The target is an RNA-binding protein from Bacillaceae.

Target sequence: MAGFDLQNSIINNIIKEERFVTVYTTKKGVPIRCKITGNDKFTLLLDVEGKQQLVFKSGISTISAGKQVIKF

Starting nanobody, numbered sequentially: QLQLVESGGGLVQAGGSLRLSCTASGFTYGTGWFRQGPGKEREFVASIFWSDGGTYYADSVKGRFTISRDNAKNTLYLQMNSLKSEDTAVYYCATWTISGSSSGLFKPEVYWGKGTRVTVSS

The two are predicted to dock like this:
Amino acid sequence: MAGFDLQNSIINNIIKEERFVTVYTTKKGVPIRCKITGNDKFTLLLDVEGKQQLVFKSGISTISAGKQVIKF
Amino acid sequence: QLQLVESGGGLVQAGGSLRLSCTASGFTYGTGWFRQGPGKEREFVASIFWSDGGTYYADSVKGRFTISRDNAKNTLYLQMNSLKSEDTAVYYCATWTISGSSSGLFKPEVYWGKGTRVTVSS
Repeated sequence: MAGFDLQNSIINNIIKEERFVTVYTTKKGVPIRCKITGNDKFTLLLDVEGKQQLVFKSGISTISAGKQVIKF
Repeated sequence: QLQLVESGGGLVQAGGSLRLSCTASGFTYGTGWFRQGPGKEREFVASIFWSDGGTYYADSVKGRFTISRDNAKNTLYLQMNSLKSEDTAVYYCATWTISGSSSGLFKPEVYWGKGTRVTVSS
């Protein structure tokens, strides 16, 4: 992928700053507090209380990082 | 095996207050309140994370609702102030886990209470 978009720029900055975020799932709507440790075209790598989880972006509704909101 | 029991619902005038309680046999990673209004899908209201007490609120309730817990009593509370007619709903206590995924899927398991009804009259 040659393109770079604003959403990926925000996600990559969150990774660089090691910020905590709240991730909302699409099916149950429950909030998961975590850090984002990886980002590619289809997935995020999350650190949830020290445990790494690879998740598809299609399974995420929203990421909230302070006032920043990323909707998928 | 997890059992969550809500209480404290009822009829209240707009501008009024109610305090909901949820007693559980145990809480897990995340715990919180959801609600389902007439003709609507269930929506998130507030959560508290059992490990460190961090809280989060839906925008529609920020500043009006407060979630809290009493670890000694295994009880979760929702203090609802400045109630509006749009707060009319069945309120559900919930607790949820994190499941790891070798396939890259988030698969949290959510355990629900039976709900308590809140009606806010004009």

All structures and binding effects here are model predictions, and experiments might show otherwise.

The first trial changes the nanobody's phenylalanine 49 to arginine, in CDR2, and tryptophan 96 to tyrosine, in CDR3. Computed binding goes down. Neither design can be placed reliably on the target, so contacts cannot explain the drop. The starting sequence remains the parent, the best design so far.

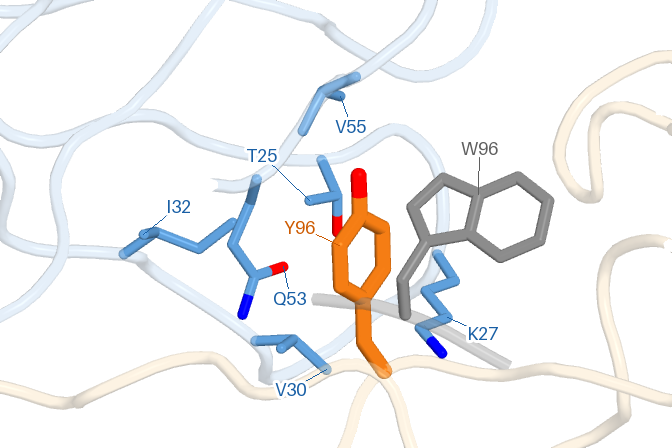
Tryptophan 96 to tyrosine near target Val30 and Ile32, overlaid on the new pose, with the old side chain gray, the new one orange and target residues blue. In every panel, a dashed line is a polar contact in that particular model; some don't hold up in repeat predictions, and the text doesn't count them.

Next come tryptophan 50 to arginine, in CDR2, and serine 103 to threonine, in CDR3. Computed binding goes up, and this becomes the parent. A credible complex now emerges, with Arg50 forming a salt bridge to the target's Glu49 and Thr103 resting against its Gln52. Pairing opposite charges plausibly helps orient the nanobody, though either mutation could contribute.

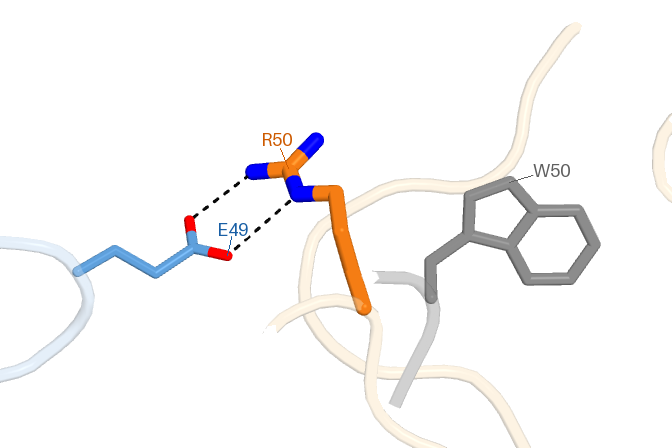
Tryptophan 50 to arginine beside target Glu49, overlaid on the new pose.

Changing glycine 104 to leucine and phenylalanine 106 to leucine, both in CDR3, sends computed binding up, and both are kept. Locally, this is puzzling. Gly104 made backbone hydrogen bonds with target Gln52 and Leu54, whereas Leu104 only grazes Leu54. Phe106 also bonded to Leu54 and lay against target Thr25, Ile32, Gln53 and Val55, while Leu106 has no lasting partner.

The benefit may lie elsewhere. Although the nanobody's Tyr56 and Ile98 lose some contacts, its Glu41 gains a salt bridge to target Lys28, and its Ser51 and Asp52 settle against target Phe20.

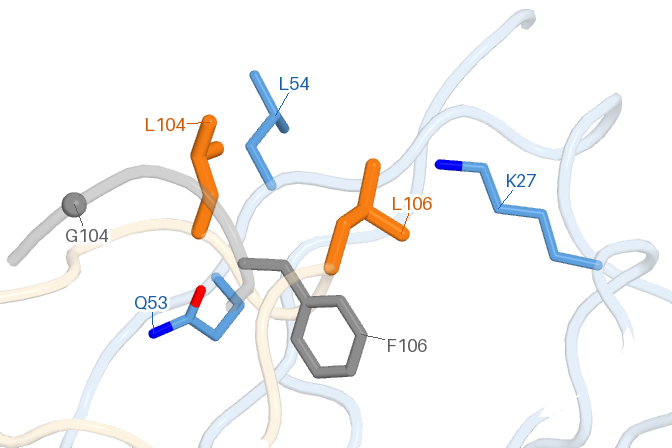
Glycine 104 to leucine and phenylalanine 106 to leucine near target Gln53 and Leu54, overlaid on the new pose.

With tyrosine 29 to arginine in CDR1 and serine 47 to glycine just before CDR2, computed binding goes down sharply. The parent's Tyr29 hydrogen-bonds to the backbone of target Arg33 and lies against Arg33, Val48 and Glu49, while its Ser47 only brushes target Pro31. The variant has no dependable placement. Arginine may be repelled by Arg33, and glycine may loosen the strand supporting CDR2.

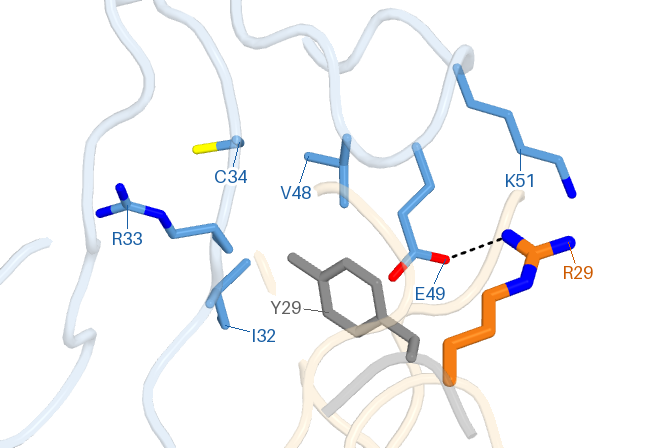
Tyrosine 29 to arginine among target Arg33, Val48 and Glu49.

The fifth trial takes serine 51 to arginine and glycine 54 to tyrosine, both in CDR2. Computed binding goes down. Arg51 still meets target Phe20, and Tyr54 leans on target Arg33, which glycine scarcely reached. However, the nanobody's Asp52 stops packing against both, and its Tyr56 leaves target Ser64, suggesting that the added bulk displaces useful neighbors.

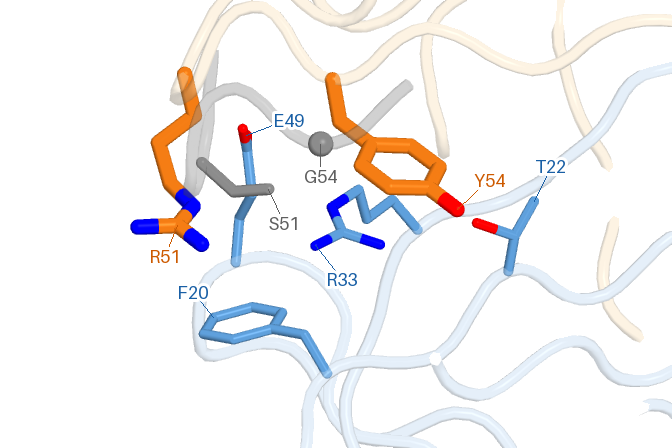
Serine 51 to arginine and glycine 54 to tyrosine near target Phe20 and Arg33.

Pairing tyrosine 29 to tryptophan with leucine 105 to isoleucine takes computed binding far down, leaving no trustworthy complex. Leu105 hardly reaches target Gln53, so suspicion falls on position 29, where a larger ring without a hydroxyl may not reproduce tyrosine's fit against target Arg33.

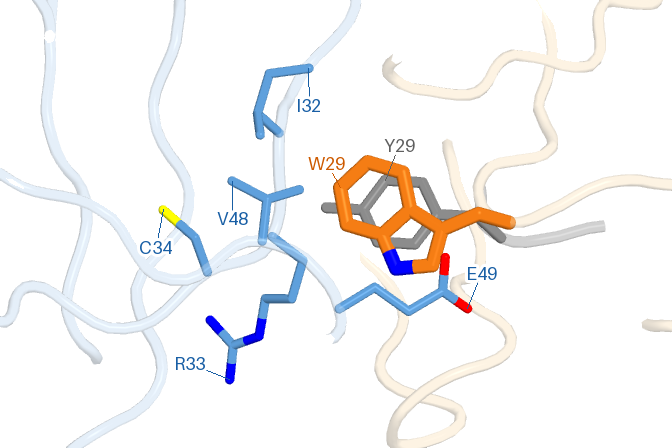
Tyrosine 29 to tryptophan beside target Arg33, Val48 and Glu49.

Tryptophan 96 to tyrosine returns, now with leucine 105 to valine, and computed binding goes down. Trp96 covers target Val30 and Pro31 and hydrogen-bonds to the Pro31 backbone. Tyrosine keeps the bond but packs only against Val30, so it may be too small for this nonpolar patch. Val105 loses a faint contact, and nanobody Phe49 leaves target Ile32. A new backbone bond from Leu104 to target Leu54 does not compensate.

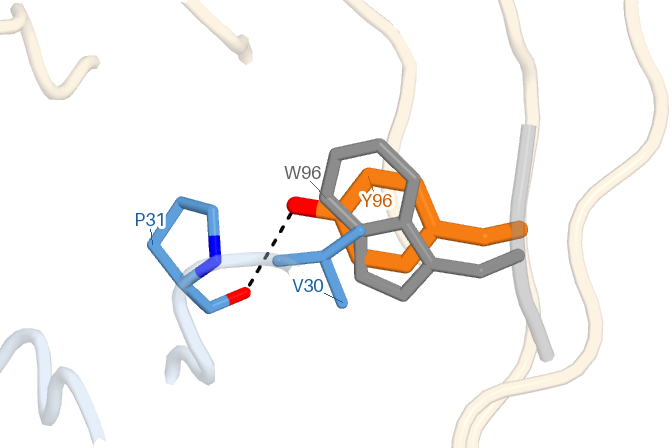
Tryptophan 96 to tyrosine beside target Val30 and Pro31.

After leucine 105 to aspartate and leucine 106 to tryptophan, computed binding is about the same, and the parent stays. Asp105 has no stable partner. Trp106, unlike the leucine, reaches target Ile32 and Val55, while nanobody Leu104 settles onto target Leu54 and Val55. The contacts do not explain why this extra hydrophobic packing brings no gain.

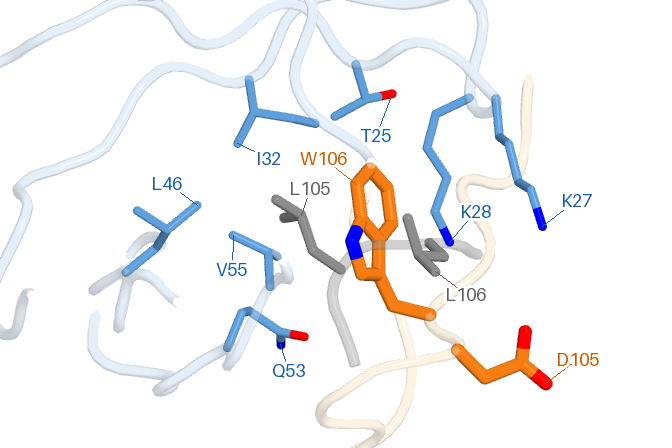
Leucine 105 to aspartate and leucine 106 to tryptophan near target Ile32, Gln53 and Val55.

The ninth trial combines arginine 50 to tyrosine with leucine 105 to isoleucine. Computed binding moves down. Neither new side chain holds on to the target, and the salt bridge to target Glu49 disappears. Losing that charge pair probably outweighs the backbone bond and packing that Leu104 gains with target Leu54.

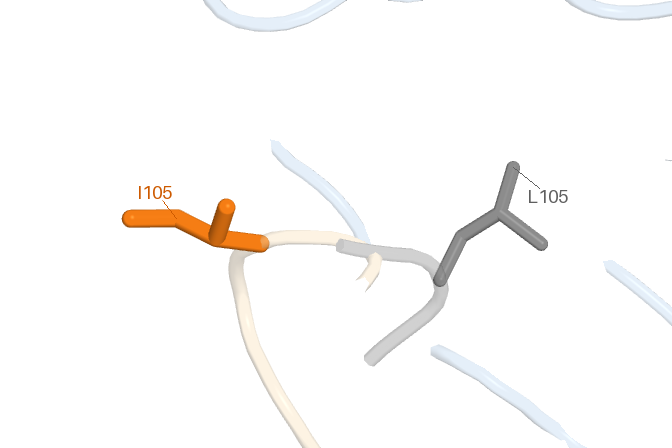
Leucine 105 to isoleucine, overlaid on the new pose, with no target residue close enough to draw.

Switching leucine 104 to tyrosine and leucine 105 to tyrosine leaves computed binding essentially level, so neither is kept. Where the leucines skimmed the surface, Tyr104 lies against target Leu54 and Phe56, with a backbone bond to the latter, and Tyr105 meets target Phe56 and Gly59. Nanobody Leu106 also reaches target Leu46, but its Tyr56 loses target Pro31, so the gains may be offset.

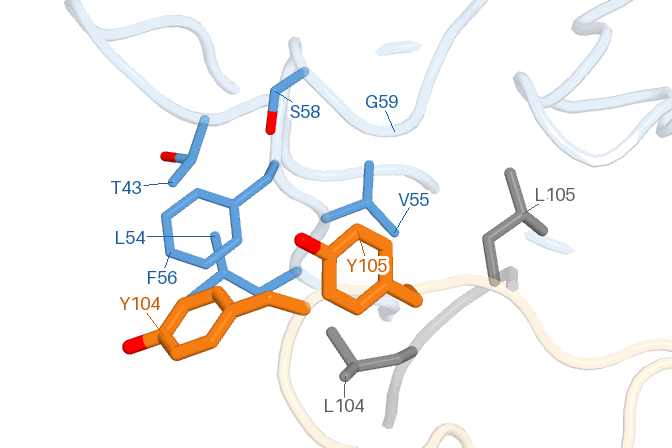
Leucines 104 and 105 to tyrosine near target Leu54, Phe56 and Gly59, overlaid on the new pose.

Phenylalanine 49 to methionine, together with leucine 105 to tryptophan, drives computed binding steeply down. The parent's Phe49 spans target Pro31, Ile32 and Arg33, whereas the variant finds no convincing position. Flexible methionine may be a poor substitute for that flat ring, though bulky tryptophan at the marginal position 105 could also interfere.

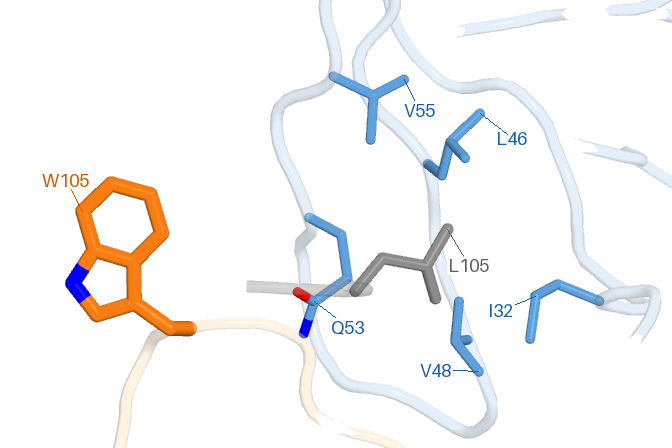
Leucine 105 to tryptophan near target Ile32, Gln53 and Val55, overlaid on the parent's pose.

The twelfth trial changes tyrosine 56 to phenylalanine, just after CDR2, and isoleucine 98 to tyrosine, in CDR3. Computed binding goes up, making this the new parent. Phe56 retains target Thr22, Pro31 and Ser64 and adds Tyr24, perhaps fitting closer without the hydroxyl. Ile98 touched target Ile32 and Val48 and bonded through its backbone to Lys51. Tyr98 keeps Ile32, covers target Val30 and hydrogen-bonds to that residue's backbone.

Elsewhere, nanobody Asp59 gains a salt bridge to target Lys71, while its Glu41 loses the one to target Lys28 and its Phe49 and Asp52 shed some packing. The two mutations cannot be credited separately.

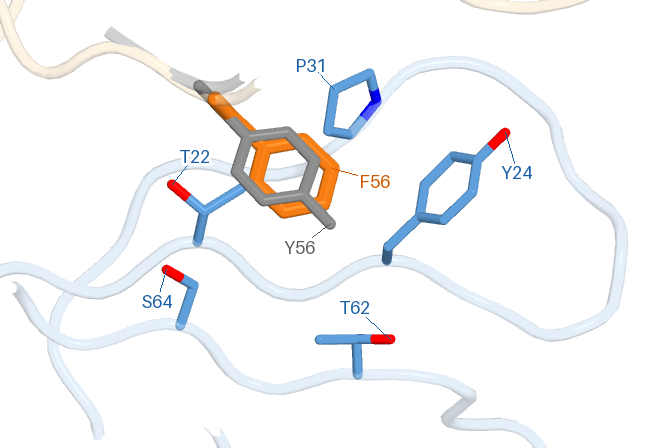
Tyrosine 56 to phenylalanine among target Thr22, Tyr24, Pro31 and Ser64.

With aspartate 52 to phenylalanine and tryptophan 96 to methionine, computed binding goes a long way down and the arrangement becomes uncertain. In the parent, Asp52 touches target Phe20 and forms a salt bridge with Arg33. Phenylalanine cannot supply that charge, and methionine lacks the ring and hydrogen-bond donor that Trp96 offers target Pro31. Either loss could be responsible.

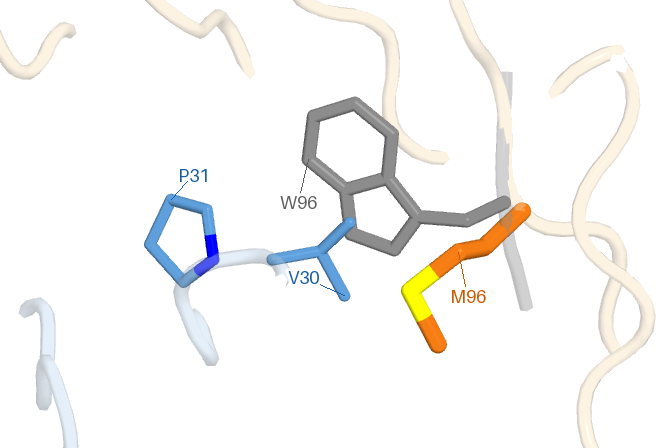
Tryptophan 96 to methionine near target Val30 and Pro31, overlaid on the parent's pose.

Serine 47 to asparagine and arginine 50 to serine follow. Computed binding goes down heavily, with no reliable complex to inspect. Short, neutral serine cannot replace the salt bridge to target Glu49, and asparagine might crowd target Pro31, which Ser47 only brushes.

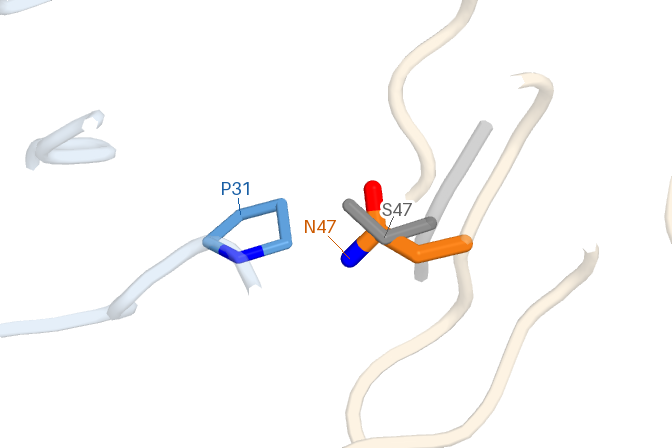
Serine 47 to asparagine beside target Pro31.

Combining aspartate 52 to tryptophan with leucine 106 to tyrosine sends computed binding sharply down, and the variant cannot be placed with confidence. Leu106 had rested against target Gln53, but position 106 tolerated tryptophan earlier. That makes the loss of aspartate's pairing with target Arg33 the likelier cause.

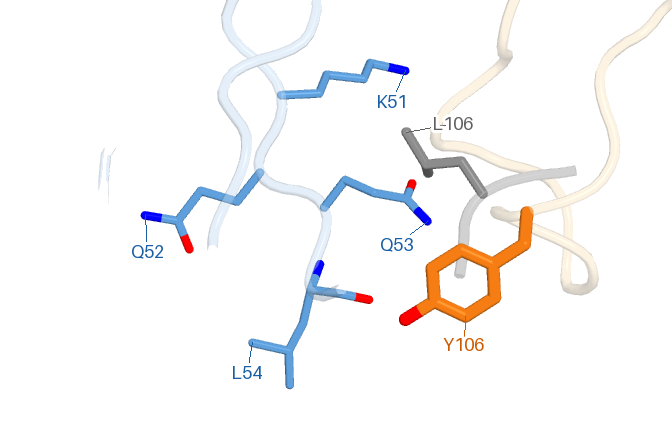
Leucine 106 to tyrosine near target Gln52, Gln53 and Leu54, overlaid on the parent's pose.

The sixteenth trial takes tyrosine 29 to aspartate and leucine 106 to isoleucine. Computed binding holds roughly steady, and the parent is retained. Asp29 gives up tyrosine's contacts with target Arg33 and Val48 and sits against the like-charged Glu49. Ile106 keeps target Gln53 and adds Ile32 and Val55, hydrophobic packing that may balance the cost.

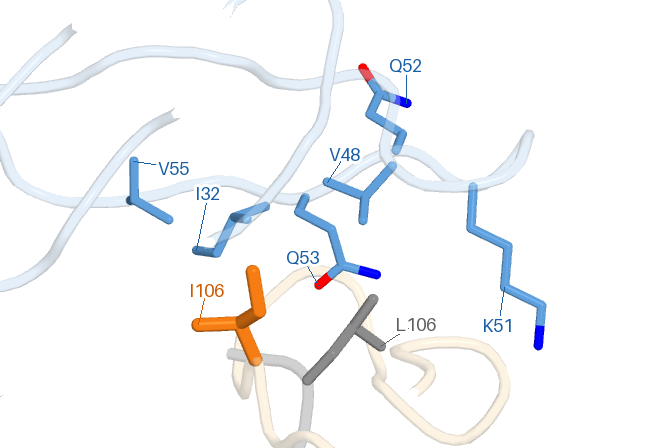
Leucine 106 to isoleucine among target Ile32, Gln53 and Val55.

When serine 51 to glycine accompanies tryptophan 96 to tyrosine, computed binding goes down. Glycine loses serine's contact with target Phe20, and Tyr96 again keeps the hydrogen bond to target Pro31 without packing against it. Both smaller residues seem to leave useful surface uncovered.

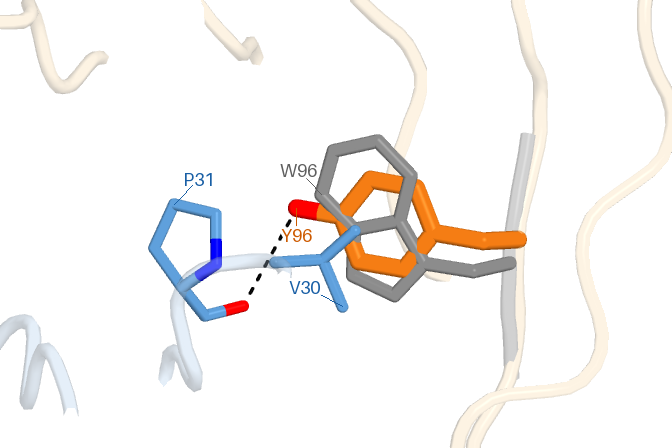
Tryptophan 96 to tyrosine with target Val30 and Pro31.

The best design comes from the twelfth trial, with computed binding far above the start and a moderately confident predicted interface. It carries Arg50, Phe56, Tyr98, Thr103, Leu104 and Leu106 as its mutations.

Final sequence: QLQLVESGGGLVQAGGSLRLSCTASGFTYGTGWFRQGPGKEREFVASIFRSDGGTFYADSVKGRFTISRDNAKNTLYLQMNSLKSEDTAVYYCATWTYSGSSTLLLKPEVYWGKGTRVTVSS

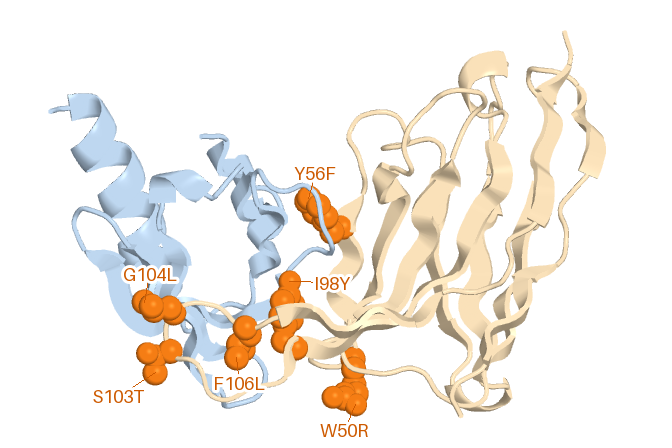
The final complex, with the target pale blue, the nanobody pale orange and the mutated side chains as orange spheres.

The predictions favor aromatic side chains around the target's Val30 to Arg33 stretch: the nanobody's Phe49 and Phe56 for packing, and its Tyr29, Trp96 and Tyr98 for packing plus hydrogen bonds to the target backbone. They also favor complementary charges, with Arg50 facing target Glu49, Asp52 facing target Arg33 and Asp59 facing target Lys71. Small Ser51 suits target Phe20, and Thr103 pairs backbone to backbone with target Leu54.

Because mutations came in pairs, lessons about single positions remain inferences. Still, the predictions argue against removing the charges at nanobody positions 50 and 52, shrinking Trp96, replacing Phe49, crowding positions 51 and 54, or putting arginine or tryptophan at 29, although aspartate there is tolerated alongside Ile106. Larger rings at 104 to 106 can add contacts, but no variant introducing them raises computed binding.